A nanobody against transcription elongation factor GreA

A histidine in a loop of the target was the most distinctive residue of this site, with residues from both CDR2 and CDR3 of the starting nanobody gathered around it. The target was transcription elongation factor GreA from Candidatus Jorgensenbacteria. Every structure and binding effect described here was computed, not measured.

Target sequence: MGAETGQRKISLGDTVKIKFENGEIKSYTVVSSDKTDPGNGFISDMCPIGRAVIGATAGEKKKYTIHGKETGLEIVEIFKK

Starting nanobody: QVQLVESGGGSVQAGGSLRLSCAASGTISKFYGVGWFRQAPGKEREGVAALSRFDGATYYADSVKGRFTVSLDNAKNTVYLQMNSLKPEDTALYYCAAGRNSLEDPLSPSEYSYWGQGTQVTVSA

This is the structural model for those sequences.
Amino acid sequence: MGAETGQRKISLGDTVKIKFENGEIKSYTVVSSDKTDPGNGFISDMCPIGRAVIGATAGEKKKYTIHGKETGLEIVEIFKK
Amino acid sequence: QVQLVESGGGSVQAGGSLRLSCAASGTISKFYGVGWFRQAPGKEREGVAALSRFDGATYYADSVKGRFTVSLDNAKNTVYLQMNSLKPEDTALYYCAAGRNSLEDPLSPSEYSYWGQGTQVTVSA
Repeated sequence: MGAETGQRKISLGDTVKIKFENGEIKSYTVVSSDKTDPGNGFISDMCPIGRAVIGATAGEKKKYTIHGKETGLEIVEIFKK
Repeated sequence: QVQLVESGGGSVQAGGSLRLSCAASGTISKFYGVGWFRQAPGKEREGVAALSRFDGATYYADSVKGRFTVSLDNAKNTVYLQMNSLKPEDTALYYCAAGRNSLEDPLSPSEYSYWGQGTQVTVSA
């Protein structure tokens, strides 16, 4: 079983399942900037979503800003590396 | 690296439609954003429409909302801009761009590193 119950925090190498405000659910693997491949779901810990999720736990709601617009996301599940 | 080549520009009458294409000659999956920018004579380059891969959302300048649609065909490595209900003020040189940096504002030209040569769109009254 890949996911644990409890307050595991997202760190580099983890994959997160995210629910956006529009209801879409997407998974991202958070990586260092030199390893990004956003079209395949590998995003930097320095991008807006990556910054929002690093250090967070499942069930948390976070906000990020793109084009001056603040938008929400919910961390549905974390898969530790 | 990526090279971007725009096509589909031309002259149309006000109220008309055009579809611009931007063919990418490299792996576009590495980019956080792809989008369209335009520059009219005597004006600064401005963002028109962009697709962000962070959240999968599309972003539009207020002046084109409801009239223009940006899309990406990953299989063809091609970005499109569908332009409907064109107005004379849409006349400009249109550029395709791709951004590799973190995308704080998908409509800001400063966030884009790769640019096409541009395709002219002219809308007559």

Numbering runs sequentially along each chain, not by an antibody scheme. The histidine was the target's His67, next to Ile66. The binder's CDR2 also reached a hydrophobic patch around target Pro48 and Ile49, while CDR1 lay along the target loop from Thr36 to Gly39. Each variant was made from the best design so far, the baseline, and compared with it.

F54I replaced a CDR2 phenylalanine that lay against the target's Cys47, Pro48, Ile49 and Ile66 and made a backbone hydrogen bond to Tyr28. The mutation seemed to enhance predicted affinity, and it entered the baseline. Ile54 kept the hydrogen bond and the contacts with Cys47 and Ile49. Since it touched less of the target, the gain may have reflected an easier fit for the smaller side chain.

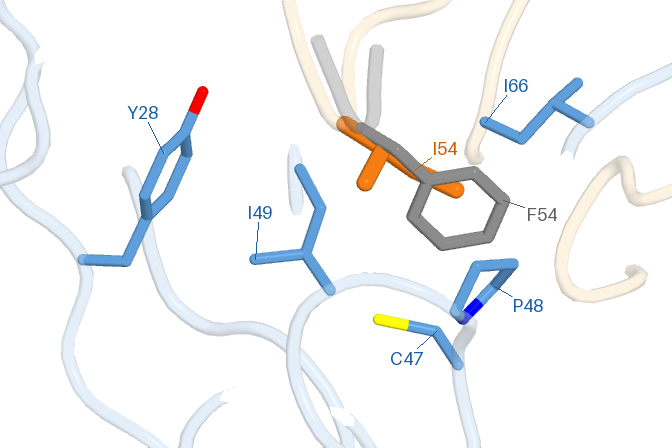
F54I, with the old side chain in gray, the new one in orange, and target Tyr28, Cys47, Pro48, Ile49 and Ile66 in blue. The close-ups each come from a single predicted structure, whose polar contacts are dashed; a bond that most other predictions lack is treated as absent in the text.

R53N shortened a CDR2 arginine that now only grazed target Tyr28, Pro38 and Gly39. What it produced was essentially unaltered predicted binding, so the baseline stood. Asn53 settled against Pro38, while the binder's Asp55 lost its packing with target Phe20 and Tyr64, and these changes may have cancelled.

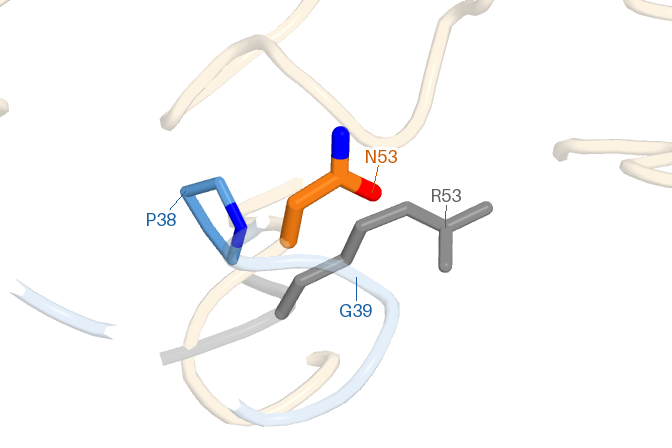
R53N beside target Pro38 and Gly39.

F31Y/D55E/D105L involved all three CDRs. The binder's Phe31 had brushed target Pro38, Asp55 had rested on Phe20 and Tyr64 and hydrogen-bonded to the latter, and Asp105 had both packed against and hydrogen-bonded to His67. Together the mutations yielded a looser predicted binder. The complex could not be placed reliably, and no single change could be blamed.

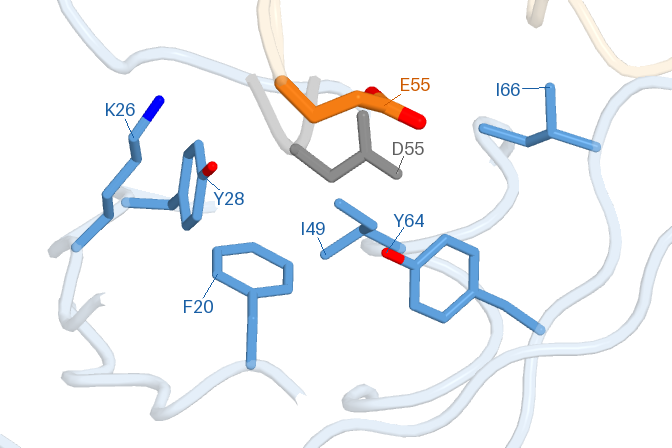
D55E among target Phe20, Lys26, Tyr28, Ile49, Tyr64 and Ile66.

Y59H/L103V/D105G altered the binder's Tyr59, which lay across target Ile66 and His67, Leu103, which skimmed Ile66, and Asp105, the partner of His67. Given these mutations, binding was expected to be greatly diminished. No dependable structure emerged, but smaller side chains plausibly left this part of the target poorly covered.

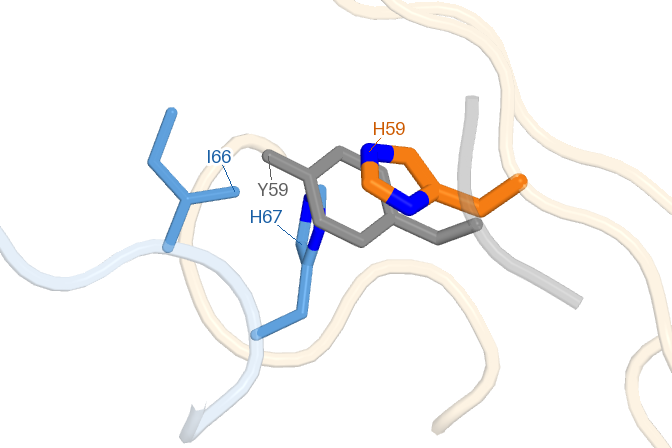
Y59H beside target Ile66 and His67.

Y32L removed a CDR1 ring that contacted target Thr36, Pro38 and Cys47 and hydrogen-bonded to the backbone of Ser44. Here predicted binding suffered. The new geometry was uncertain, but leucine has neither the reach nor the hydroxyl of tyrosine, and either loss could have mattered.

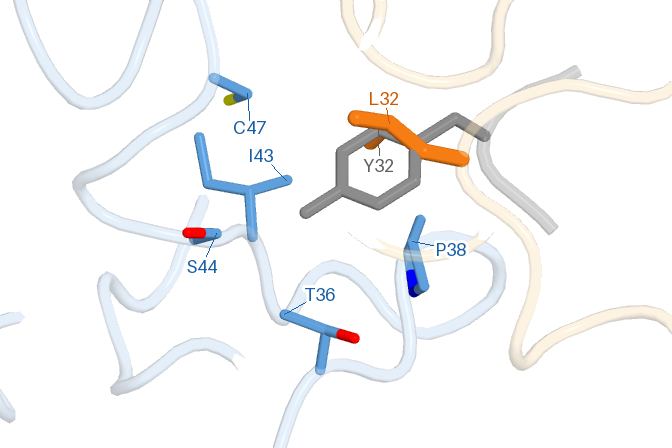
Y32L with target Thr36, Pro38, Ile43, Ser44 and Cys47.

P106Y replaced the CDR3 proline that sat against target Ile66 and His67. With this variant, binding was expected to stay level with the baseline, and proline was retained. Tyr106 still touched Ile66 and made a backbone hydrogen bond to His67. The binder's Ile54 traded target Cys47 and Ile49 for Tyr28 and Ile43, and its Asp55 left Phe20, apparently an even exchange overall.

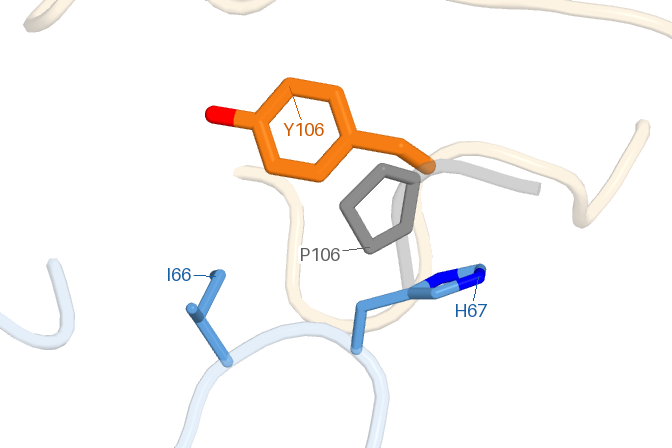
P106Y beside target Ile66 and His67.

S29G stripped the side chain from a CDR1 serine that hydrogen-bonded to target Asp37 and lay against Gly39, bonding backbone to backbone. It seemed to diminish predicted affinity. There was no trustworthy pose to inspect, though glycine would forfeit the hydroxyl and might loosen the loop.

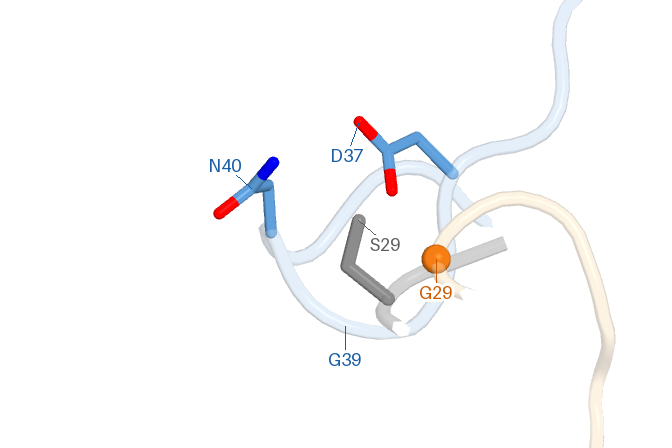
S29G with target Asp37, Gly39 and Asn40.

S102H/E104L/D105N changed CDR3, where Ser102 had lightly touched target Cys47 and Pro48, Glu104 had formed a salt bridge with Arg51 and a backbone hydrogen bond with His67, and Asp105 had also held His67. What this produced was weaker predicted binding, with no well-defined complex. Losing both carboxylates was a possible cause, as was the added bulk at 102.

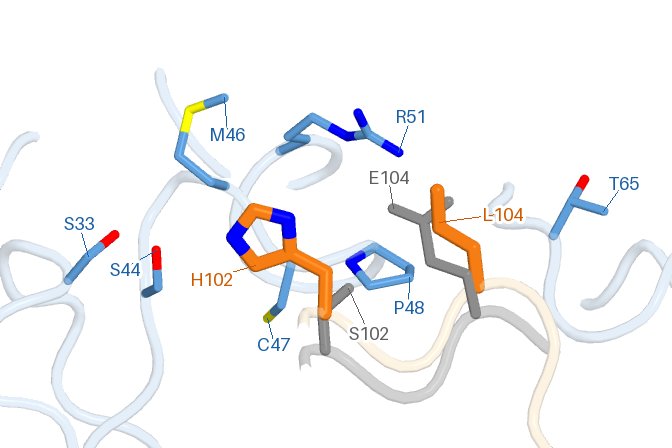
E104L and S102H near target Ser44, Met46, Cys47, Pro48 and Arg51.

R53W/D55L/E104F made three charged binder residues hydrophobic. Arg53 had been at the fringe of target Tyr28, Pro38 and Gly39, Asp55 had engaged Phe20 and Tyr64, and Glu104 had bonded to Arg51 and His67. Applied to the baseline, the set yielded a looser binder in the prediction. Its placement was unresolved, but hydrophobic bulk presumably failed to repay the lost polar interactions.

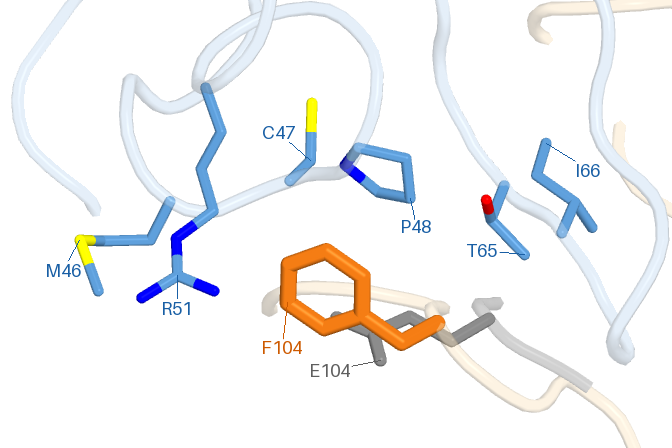
E104F near target Met46, Cys47, Pro48, Arg51, Thr65 and Ile66.

P106R put arginine where the binder's proline met target Ile66 and His67. Given this mutation, much poorer binding was expected, and no reliable pose was found. Because tyrosine had been tolerated, neither size nor the loss of proline seemed a sufficient explanation. A flexible, positively charged side chain probably suited this contact badly.

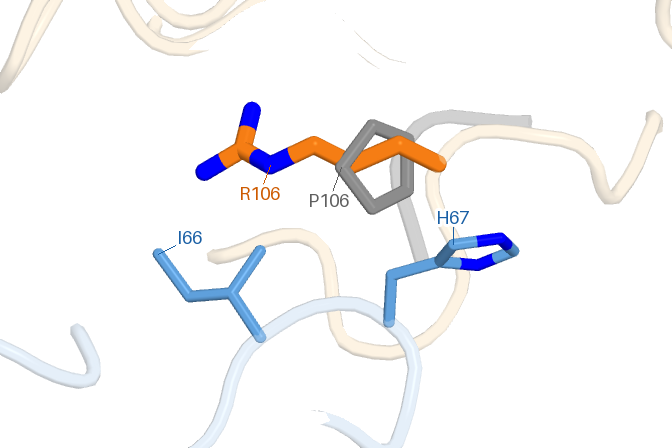
P106R beside target Ile66 and His67.

K30L/I54P/P106V changed the binder's Lys30, which leaned on target Asp37, Ile54, which touched Cys47 and Ile49 and bonded through its backbone to Tyr28, and Pro106, against Ile66 and His67. Predicted binding suffered severely, and the arrangement was left uncertain. Proline lacks an amide hydrogen and restricts the backbone, so it may have upset CDR2, though its effect was not isolated.

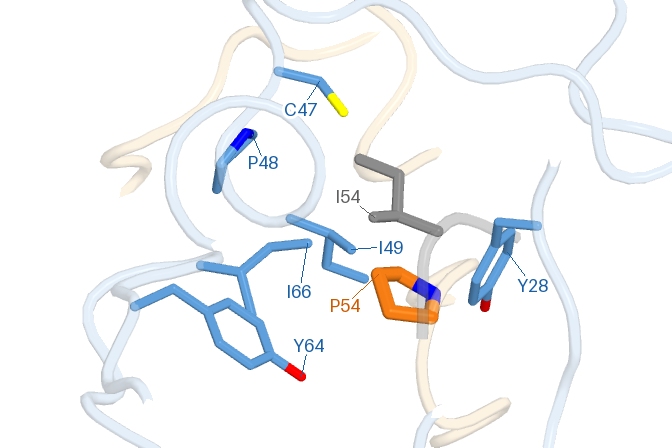
I54P with target Tyr28, Cys47, Pro48, Ile49, Tyr64 and Ile66.

D55F substituted a ring for the binder aspartate that contacted target Phe20 and hydrogen-bonded to Tyr64. With this change, binding was expected to decrease relative to the baseline. The ring could not be positioned with confidence. Despite the aromatic neighbours, the spot seemed to prefer a small hydrogen-bond acceptor.

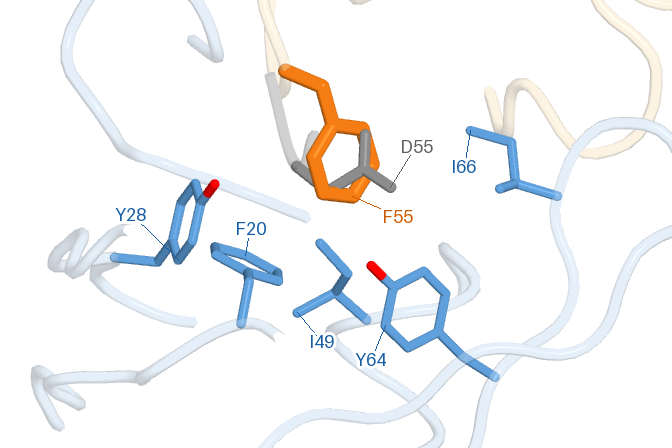
D55F among target Phe20, Tyr28, Ile49, Tyr64 and Ile66.

D105L, now alone, replaced the CDR3 aspartate that lay against target His67 and hydrogen-bonded to it. It seemed to lower computed affinity. Although no firm structure resulted, leucine's side chain cannot accept a hydrogen bond, which suggested that the histidine favored a polar partner here.

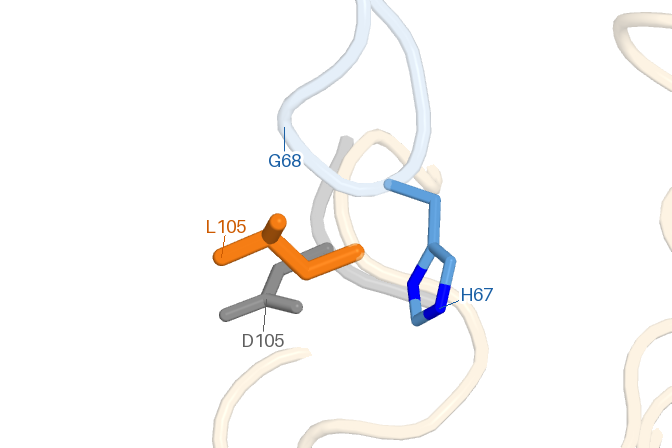
D105L beside target His67 and Gly68.

Y59N exchanged the CDR2 tyrosine covering target Ile66 and His67 for a small amide. The predicted result was far weaker binding. The pose was indeterminate, but asparagine probably could not supply the broad face that the ring had offered those residues.

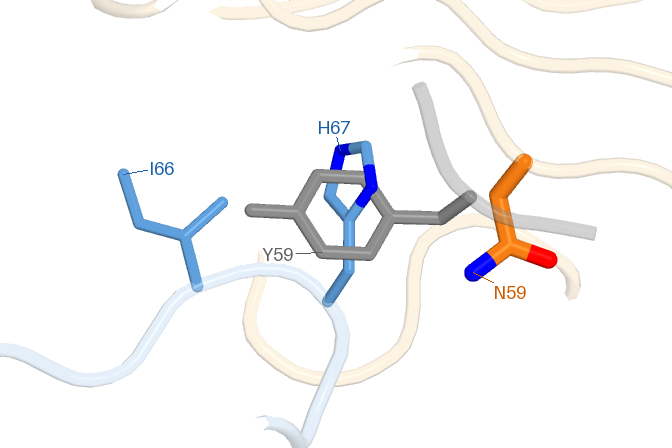
Y59N beside target Ile66 and His67.

G56D added a carboxylate at a CDR2 glycine that scarcely reached target Lys26. Applied to this binder, it yielded much tighter predicted binding and joined F54I in the baseline. Asp56 packed against Lys26 and formed a salt bridge with it, and the binder's Arg53 closed onto target Pro38. Pairing with a previously unused positive charge was the likely source of the gain.

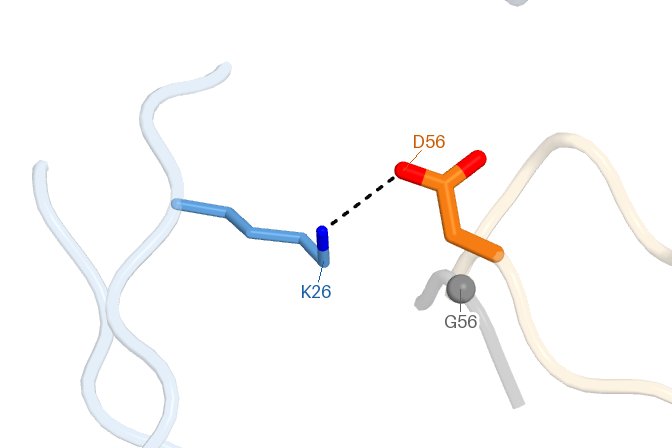
G56D beside target Lys26.

R53L/Y59W/S102A altered the binder's Arg53, now on target Pro38, Tyr59, on Ile66 and His67, and Ser102, which had no consistent partner. Given these mutations, binding was expected to be sharply diminished. Leu53 only brushed Pro38 and Gly39, Trp59 kept Ile66 but not His67, and Ala102 met Cys47. Elsewhere in the binder, Tyr32 lost target Thr36 and its bond to Ser44, Ile54 left Cys47 for Pro38 and Ile43, and Asp56 approached the like-charged Glu24. This wider rearrangement may have caused the loss.

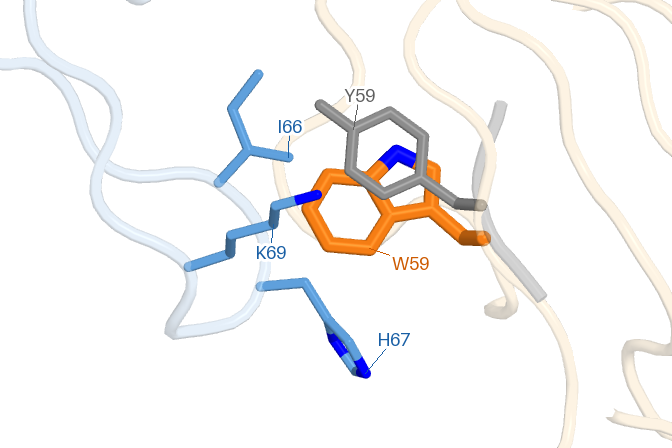
Y59W with target Ile66, His67 and Lys69.

S29R/N101G/E104W replaced the binder's Ser29, bonded to target Asp37 and Gly39, Asn101, which made no lasting contact, and Glu104, bonded to Arg51 and His67. In this case predicted binding suffered badly. Arg29 made a salt bridge with Asp37, Trp104 lay on Pro48 and Arg51, and both kept their backbone bonds. However, the salt bridge to Arg51 was gone, and the binder's Asp55 lost target Phe20 and its bond to Tyr64. Those losses plausibly outweighed the new contacts.

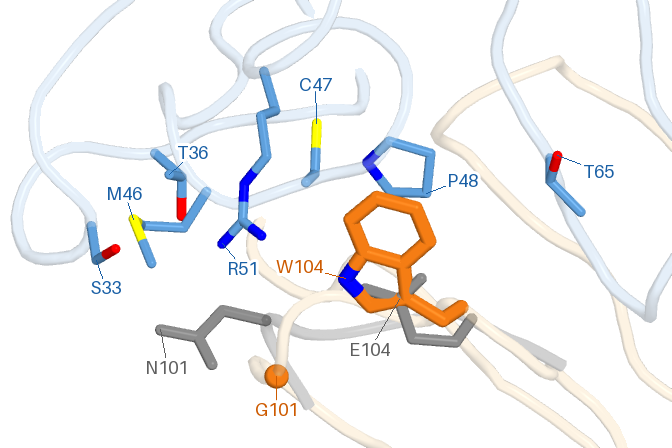
E104W and N101G near target Thr36, Met46, Cys47, Pro48 and Arg51.

R53L/Y59W/L107T changed the binder's Arg53, against target Pro38, Tyr59, against Ile66 and His67, and Leu107, also against His67. With this variant, binding was expected to increase greatly over the baseline, and all three mutations were kept. Leu53 just grazed Lys26, Pro38 and Gly39, Trp59 rested on His67, and Thr107 had no persistent contact. The binder's Ser29 gained a hydrogen bond to target Asn40, Tyr32 traded Thr36 for Ile43, Ile54 traded Cys47 for Pro38, and Asp55 lost its packing against Tyr64. R53L/Y59W had fared very differently alongside S102A, so the accompanying mutation mattered. Perhaps the smaller Thr107 made room for tryptophan at the histidine, but the contacts did not explain so large a gain.

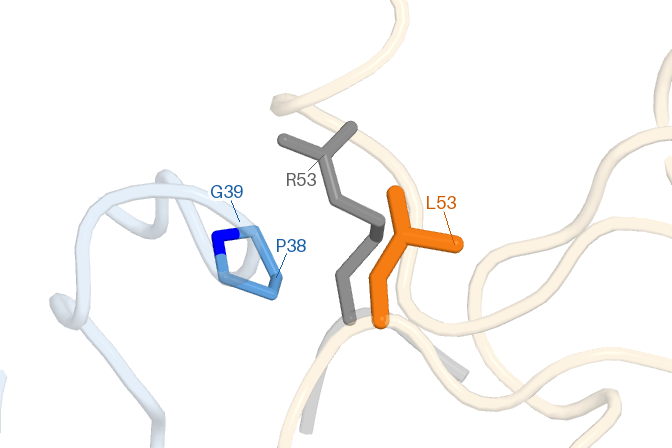
R53L beside target Pro38 and Gly39.

The best design overall carried R53L/F54I/G56D/Y59W/L107T. It was predicted to bind far better than the starting nanobody, with a confidently modelled interface.

Final nanobody: QVQLVESGGGSVQAGGSLRLSCAASGTISKFYGVGWFRQAPGKEREGVAALSLIDDATWYADSVKGRFTVSLDNAKNTVYLQMNSLKPEDTALYYCAAGRNSLEDPTSPSEYSYWGQGTQVTVSA

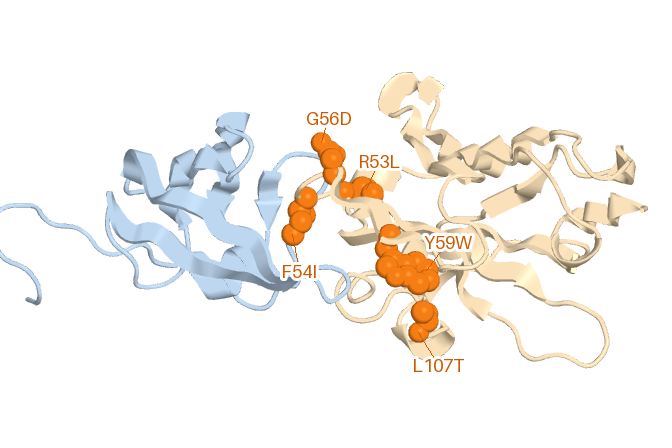
The whole final complex, with the target in pale blue, the binder in pale orange and the side chains that differ from the start as orange spheres.

Around the target's Ile66 and His67, the predictions favored a large aromatic residue at binder position 59, either tyrosine or, in the company of Leu53 and Thr107, tryptophan. Position 106 accepted proline or tyrosine. Aspartate was preferred to leucine at 105, although it was not among the final contacts. The binder's Glu104 kept its salt bridge to target Arg51, and every variant replacing it fared worse, though each also carried other mutations.

Elsewhere in CDR2, the predictions favored a compact hydrophobic residue at 54 against target Ile49, aspartate at 55 for the hydrogen bond to Tyr64, and aspartate at 56. The salt bridge from Asp56 to target Lys26 was not evident in the final complex, where the carboxylate lay near Glu24, so that pairing appeared to depend on context. In CDR1 they favored Ser29 against the target's Asp37 loop and Tyr32 reaching Pro38 and Ser44.

The binder changes to avoid, on these predictions, were a small polar residue at 59, arginine at 106, glycine at 29, leucine at 32, and hydrophobic replacements for the acidic residues at 55, 105 and probably 104.